# Minibinder designs against hydrogenase maturation protease

Target, hydrogenase maturation protease: MHFVRDTLPQTEYRKRRRAIVKIIALGNRNAGDDGAAIAAAEQLAFDTTPAPEIIFAGRPGTGLLDLLEGNEPVILLDVVQGSGKPGTITILPLSELTQRLAPTAQTSSHGFGPTEVLSLAKALGRTLPEGYFVGIEGEEFQASNAFSTALQQAFLRYVNTIQQMFSRLR

Starting binder: DDEDELEDMSEEELRRRIRNIRNLMRTLMRMIRSRLRQLAEDGGGDDPLRRMIREFMERFMRAERQYRRLVRMLQ

Here is the predicted structure of the unmutated complex.
Amino acid sequence: MHFVRDTLPQTEYRKRRRAIVKIIALGNRNAGDDGAAIAAAEQLAFDTTPAPEIIFAGRPGTGLLDLLEGNEPVILLDVVQGSGKPGTITILPLSELTQRLAPTAQTSSHGFGPTEVLSLAKALGRTLPEGYFVGIEGEEFQASNAFSTALQQAFLRYVNTIQQMFSRLR
Amino acid sequence: DDEDELEDMSEEELRRRIRNIRNLMRTLMRMIRSRLRQLAEDGGGDDPLRRMIREFMERFMRAERQYRRLVRMLQ
């Protein structure tokens, strides 16, 4: 019976309806620390079984609205700037993101950032999915595949934090 | 119509259209951001303000799609 439990209702079985947590990773792997959320999501895909649904969205602008459709819980990952010391990790419910974060340097010149997109979703009468924003403070954003020292030192903690939030939403 | 003209467009004309669309997008973003701040200050219950945000957003999204199309043609 233990090895055939995949066909019978059990505590874990009730989650098979595709109610998996959706992880949306924002960033640019070619812009130094701006790749940190992407890299963390890649690490999570290797570390988690079954693998979560991960969307590597880059910098989608208003396209983030489409990614937030549906009833699945969402973990939104991004790099922030100006919210604390480099390497600082920020966790906010998605409903509170509109009130708490300054835009990254990337958002004002390249389109709407995630804070603005969530504000727009609310202004347009859309219900936000349940979930969290999990951000990390970046420092260096020049063209590079390498992370700053502060980001490198915080990276494992960032991945572990995301795993904790993922476990809470499952 | 616009699809056929885009295919025949010179690189110089593509870059000009891209600049114009980016300027429009920047203007619409500024208008949307201003209205979002106003909505937050007013407590969020103003239907005309929400309608205006929706209208500006629709224009912005149309411009963004055209921008992406033109950028692809330049590559």

All complex structures and effects on binding described here are computed predictions, not measurements.

## R22V+R33K+I53T

Judged against the starting binder, which is the first parent, R22V+R33K+I53T has a looser predicted hold on the target. In the parent, R33 on helix 2 forms a salt bridge with target E116, hydrogen bonds to the G111 backbone and lies against F112. Binder I53, on helix 3, touches target A123, while binder R22 has no lasting contact.

The variant cannot be placed reliably on the target. Lysine may fail to reproduce arginine's hydrogen bonding, and threonine offers less nonpolar surface than isoleucine, but no single replacement can be blamed.

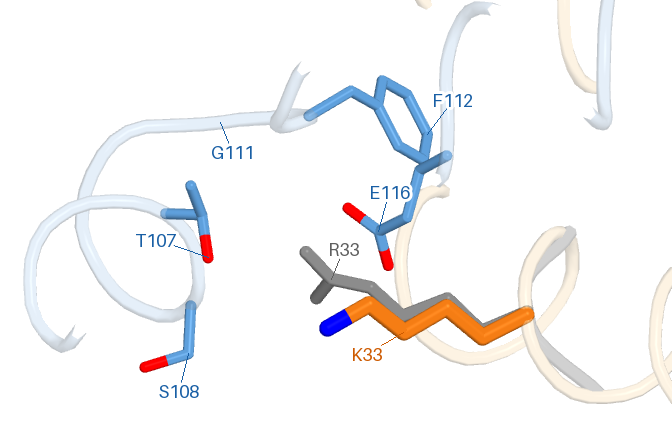
R33K overlaid on the parent's pose near target G111, F112 and E116, with the old side chain gray, the new one orange and target residues blue. Dashes in these pictures mark polar contacts in a single prediction; the text goes by what most predictions agree on, which may be fewer bonds.

## R33M

R33M makes for a worse predicted binder. Methionine keeps a long, flexible side chain but cannot form arginine's salt bridge to target E116 or donate its hydrogen bond to the G111 backbone. The model finds no dependable arrangement, which suggests that this parent relies on those polar contacts.

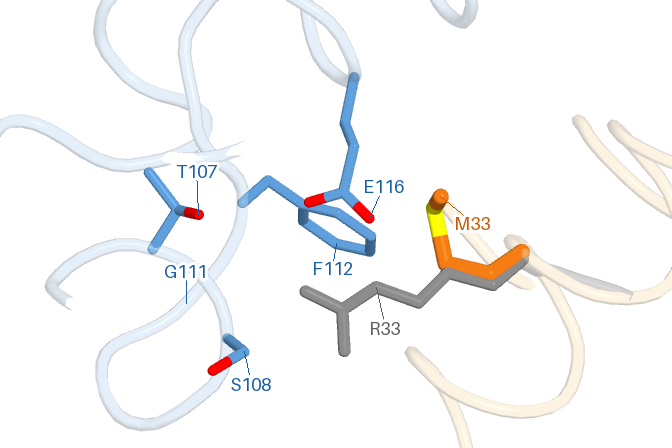
R33M overlaid on the parent's pose, beside target G111, F112 and E116.

## M29F

Given M29F, the binder is predicted to bind the target less well. The parent's M29, on helix 2, rests against target G111 and F112. A rigid ring may be harder to accommodate than methionine while the neighboring binder residues stay as they are, though the variant's placement is too uncertain to show this.

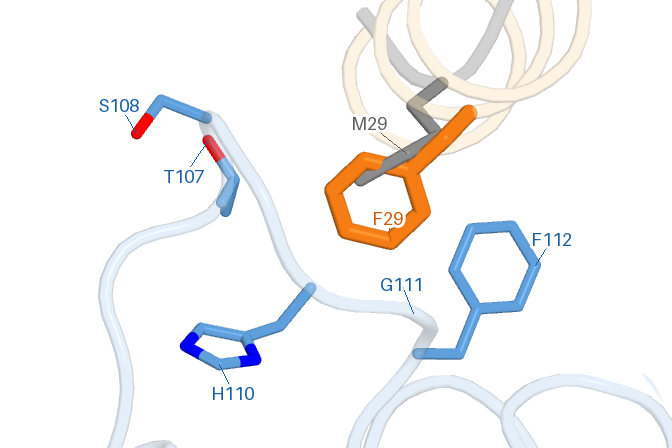
M29F with target T107, S108, H110, G111 and F112.

## M29F+R33M+G44Y

Compared with the parent, M29F+R33M+G44Y has a firmer predicted hold, and it becomes the new parent. Binder F29 keeps the contacts with target G111 and F112 and adds T107. Binder M33 gives up arginine's polar bonds and lies against target L101 and E116. In the binder's loop, Y44 reaches target K122 and A123, where glycine made no steady contact. Binder L36 also gains target L101, and binder R37 gains target P103.

M29F and R33M each fare worse alone. The tyrosine may provide an anchor that lets them settle, or the two nonpolar replacements, a helical turn apart, may suit each other. Without G44Y on its own, these explanations cannot be separated.

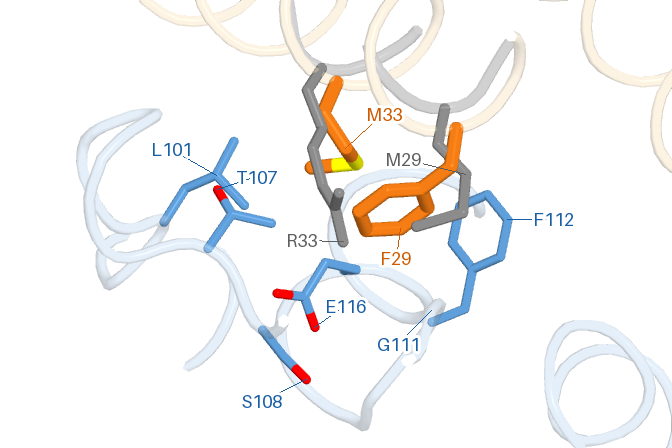
R33M and M29F among target L101, T107, G111, F112 and E116.

## M33L

M33L is predicted to make a worse binder. The parent's M33 spans target L101 and E116, whereas the leucine variant has no well-defined position on the target. Leucine is also hydrophobic, so its shorter, branched shape is the likely problem.

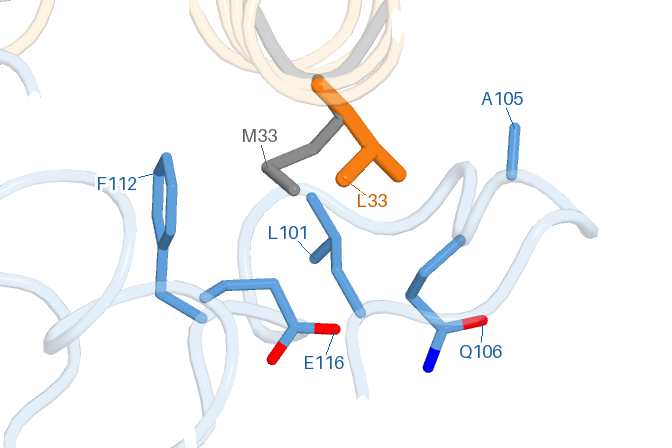
M33L near target L101, A105, Q106, F112 and E116.

## R54N

With R54N, the binder is expected to bind worse. R54, on the binder's helix 3, leans on target L124, and no trustworthy complex emerges with asparagine. Arginine has a long hydrocarbon stem that can cover a leucine, and a short polar amide probably cannot do the same.

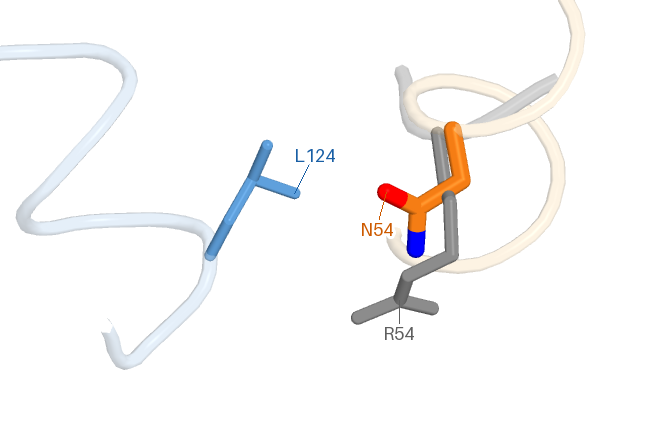
R54N beside target L124.

## M61P

Relative to the parent, the M61P design's computed hold is far looser. Binder M61 only grazes target T62, so that contact hardly accounts for so large a drop, or for the lack of a reliable bound structure. The likelier cause is the backbone: proline has no amide hydrogen to donate and tends to kink a helix, here in the middle of helix 3.

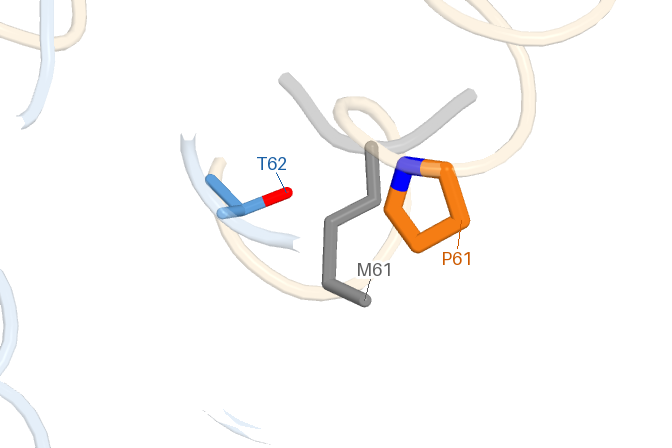
M61P overlaid on the parent's pose, next to target T62.

## F60Y

F60Y makes for a better predicted binder and is carried forward. On helix 3, binder Y60 sits against target T62 and F112, just as phenylalanine does, while binder L36 loses touch with target L120. The added hydroxyl might suit a partly exposed site, but no new hydrogen bond appears, and the contacts do not explain the gain.

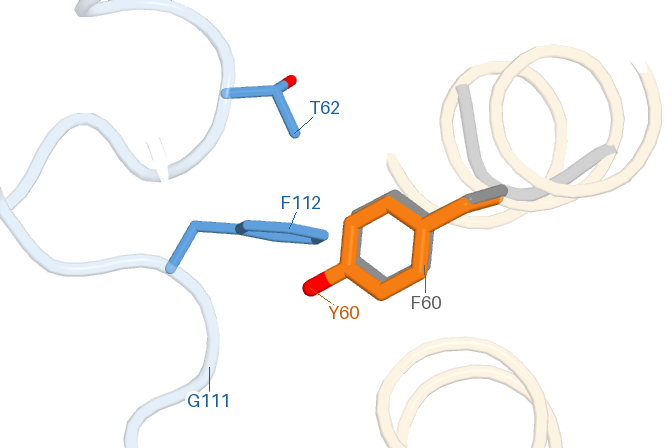
F60Y with target T62, G111 and F112.

## L39Q

If the binder carries L39Q, it is predicted to bind worse. L39, on its helix 2, touches target A123. Glutamine keeps this contact and adds a hydrogen bond to the A123 backbone. Elsewhere, binder L36 regains target L120 and binder R50 gains target L124, but binder Y44 comes away from A123. The new bond may not repay the cost of stripping water from an amide and disturbing the tyrosine.

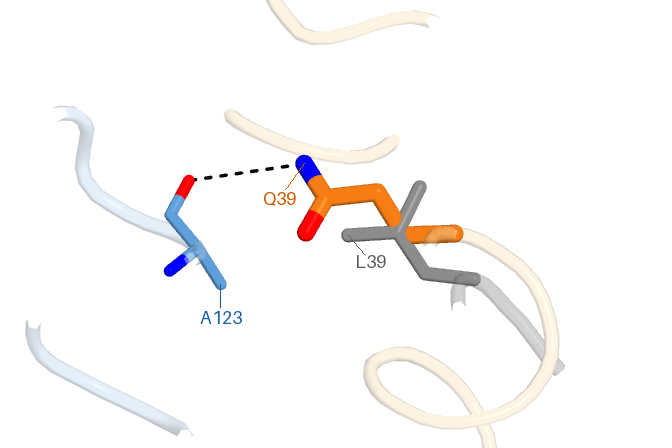
L39Q beside target A123.

## R50F

Judged against the parent, R50F has a much looser predicted grip. Binder R50, on helix 3, lies against target A123 and hydrogen bonds to its backbone. Phenylalanine cannot donate that bond, and the model fails to settle on a binding mode. Target A123 is near the end of a helix, where exposed carbonyls plausibly favor a donor such as arginine.

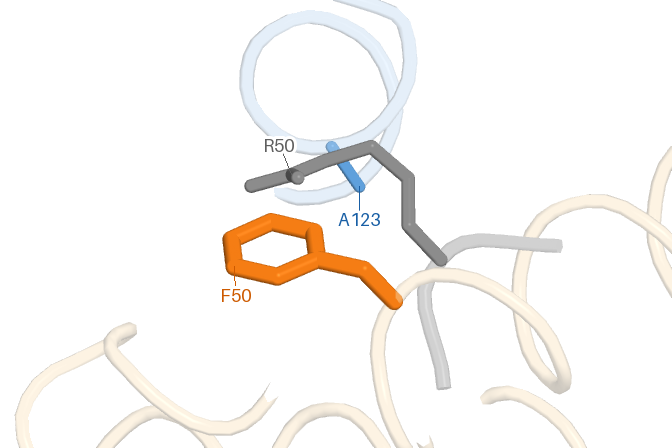
R50F next to target A123.

## Y60I

Y60I makes for a far worse binder in the prediction. The parent's Y60 covers target T62 and F112, while the isoleucine variant cannot be positioned with confidence. Both phenylalanine and tyrosine make these contacts, so the site appears to need the reach and flat face of an aromatic ring.

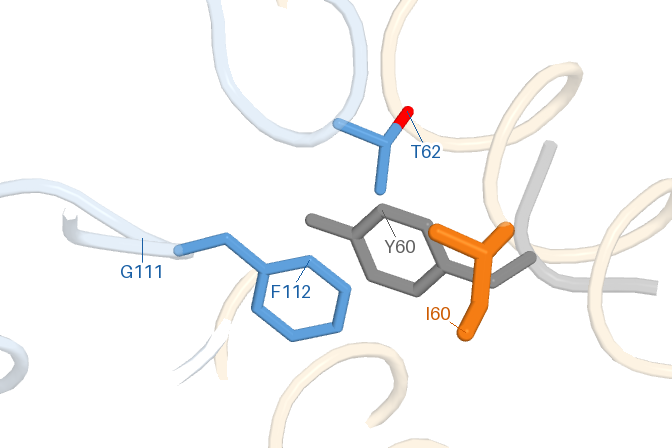
Y60I with target T62, G111 and F112.

## V71M

Given V71M, the binder is expected to bind much as before, and the parent is kept. Neither valine nor methionine at this helix 3 position makes a lasting contact with the target. Binder L36 picks up target L120 again, without evident benefit.

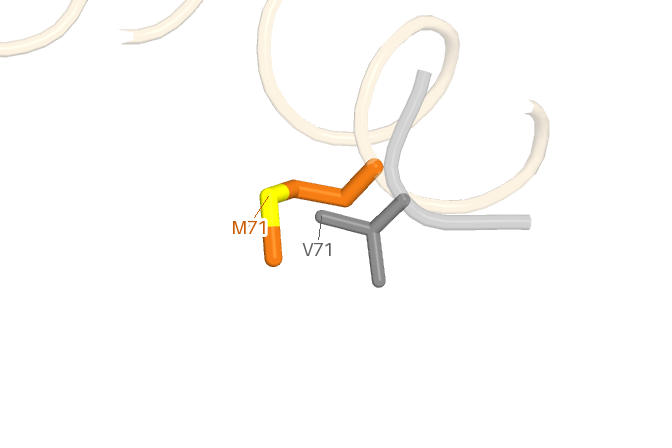
V71M, with no target residue close enough to be drawn.

## L36Q

Compared with the parent, L36Q has a looser modelled hold. Binder L36, on helix 2, contacts target L101 and S119. Glutamine keeps S119 and trades L101 for A123, without forming a hydrogen bond to the target. An unpaired amide is probably a poor match for these largely nonpolar surroundings.

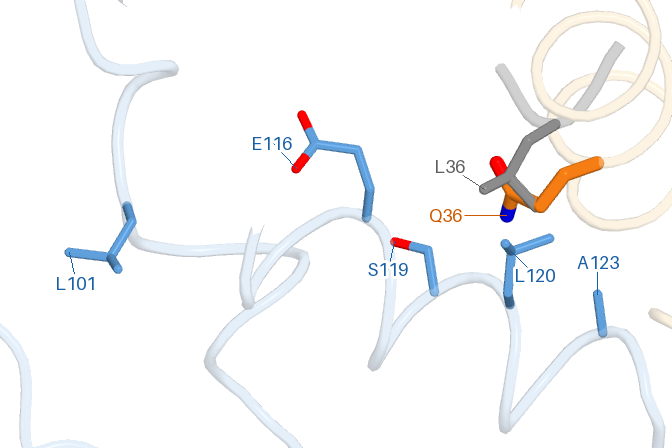
L36Q among target L101, E116, S119, L120 and A123.

## L36I

L36I makes for a far better predicted binder, and this design becomes the parent. Where leucine touches target L101 and S119, isoleucine lies along S119, L120 and A123, all on one target helix. Binder M57 meanwhile loses its contacts with target T62 and F112.

Leucine and isoleucine are isomers, so the gain probably comes from shape. Branching closer to the backbone seems to fit nonpolar bulk more snugly against this helix.

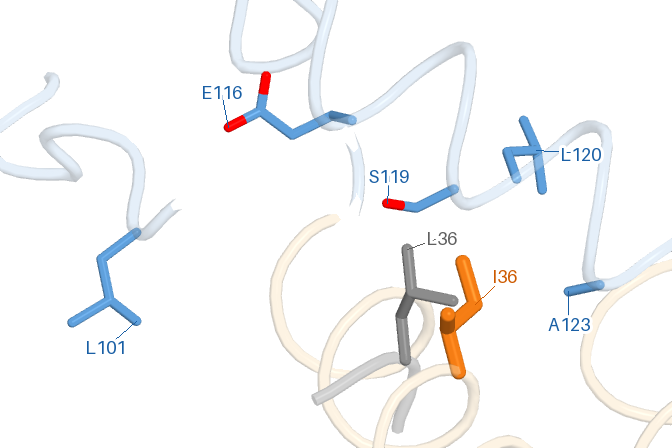
L36I among target L101, E116, S119, L120 and A123.

## R54F

With R54F, the binder is expected to bind about as well, and the parent stays. In this parent, R54 both touches target L124 and hydrogen bonds to its backbone. Phenylalanine keeps only the packing. Taken with R54N, this suggests that enough nonpolar surface to reach L124 matters more here than charge or the hydrogen bond.

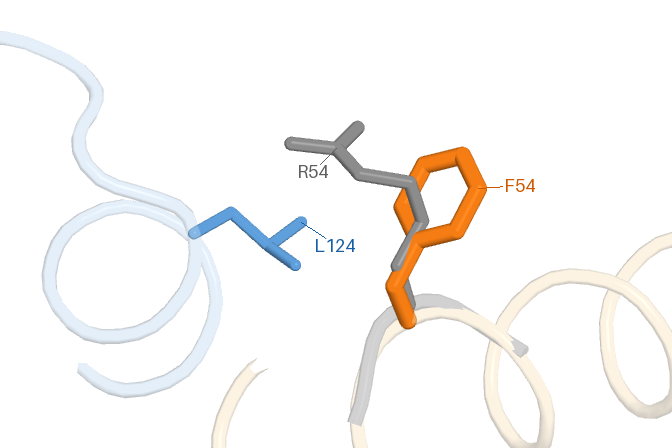
R54F beside target L124.

## R37F+M57L+M61Q

Judged against the parent, R37F+M57L+M61Q has a firmer predicted hold, and all three replacements are kept. R37, on binder helix 2, has no steady contact in this parent, whereas F37 lies across target L101, A102, P103 and Q106. On helix 3, binder L57 keeps target L120 and exchanges L124 for T62. Binder M61 rests on target T62, while Q61 only brushes T62 and L65. Binder R50 loses its packing against target A123 but retains the hydrogen bond.

Covering a mostly nonpolar patch with the F37 ring is a plausible source of the gain, but its share cannot be separated from those of the other two replacements.

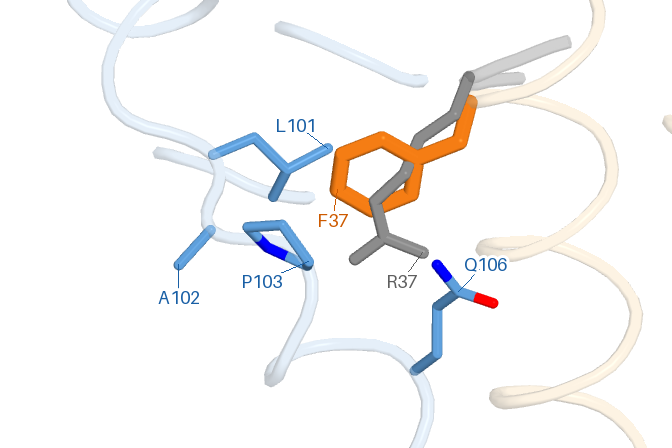
R37F with target L101, A102, P103 and Q106.

## M29F+R33M+L36I+R37F+G44Y+M57L+F60Y+M61Q

This combination is the best design overall. It is predicted to bind far better than the starting binder, and its interface is modelled with confidence.

Final binder: DDEDELEDMSEEELRRRIRNIRNLMRTLFRMIMSRIFQLAEDGYGDDPLRRMIREFLERYQRAERQYRRLVRMLQ

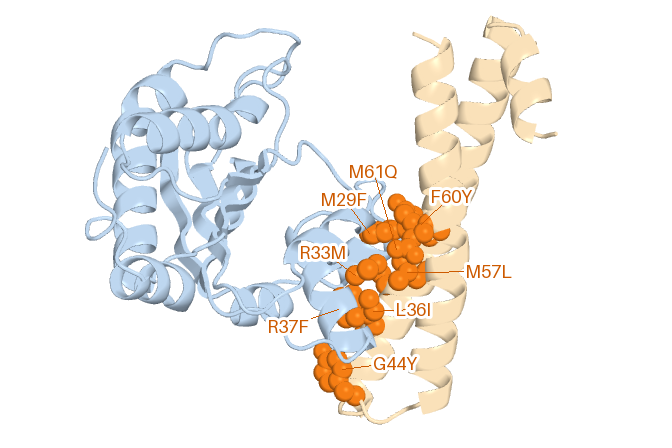
The whole final complex, with the target pale blue, the binder pale orange and side chains that differ from the start as orange spheres.

## What the target wants from a binder

The predictions favor a largely nonpolar face on binder helix 2. Its F29 and I32 cover target F112, its M33 reaches target L101 and E116, and its F37 lies over the patch around target P103. The clearest single gain is isoleucine at binder position 36, against target S119, L120 and A123. Binder L39 and loop residue Y44 also meet target A123. Binder F29 and M33 are favored in combination with Y44, although each is unfavorable alone.

On binder helix 3, the predictions favor an aromatic ring at position 60, preferably tyrosine, against target T62 and F112. They also favor arginine at 50, bonded to the target's A123 backbone, and a large side chain at 54, although that residue makes no steady contact in the final complex. Binder L57 packs between target T62 and L120. Binder R30, E64 and R68 hydrogen bond to target T107, T62 and P60 respectively, but no replacement tests their importance.

In the binder, the predictions argue against glutamine at 36 or 39, leucine in place of M33, phenylalanine at 50, asparagine at 54, isoleucine at 60 and proline within helix 3.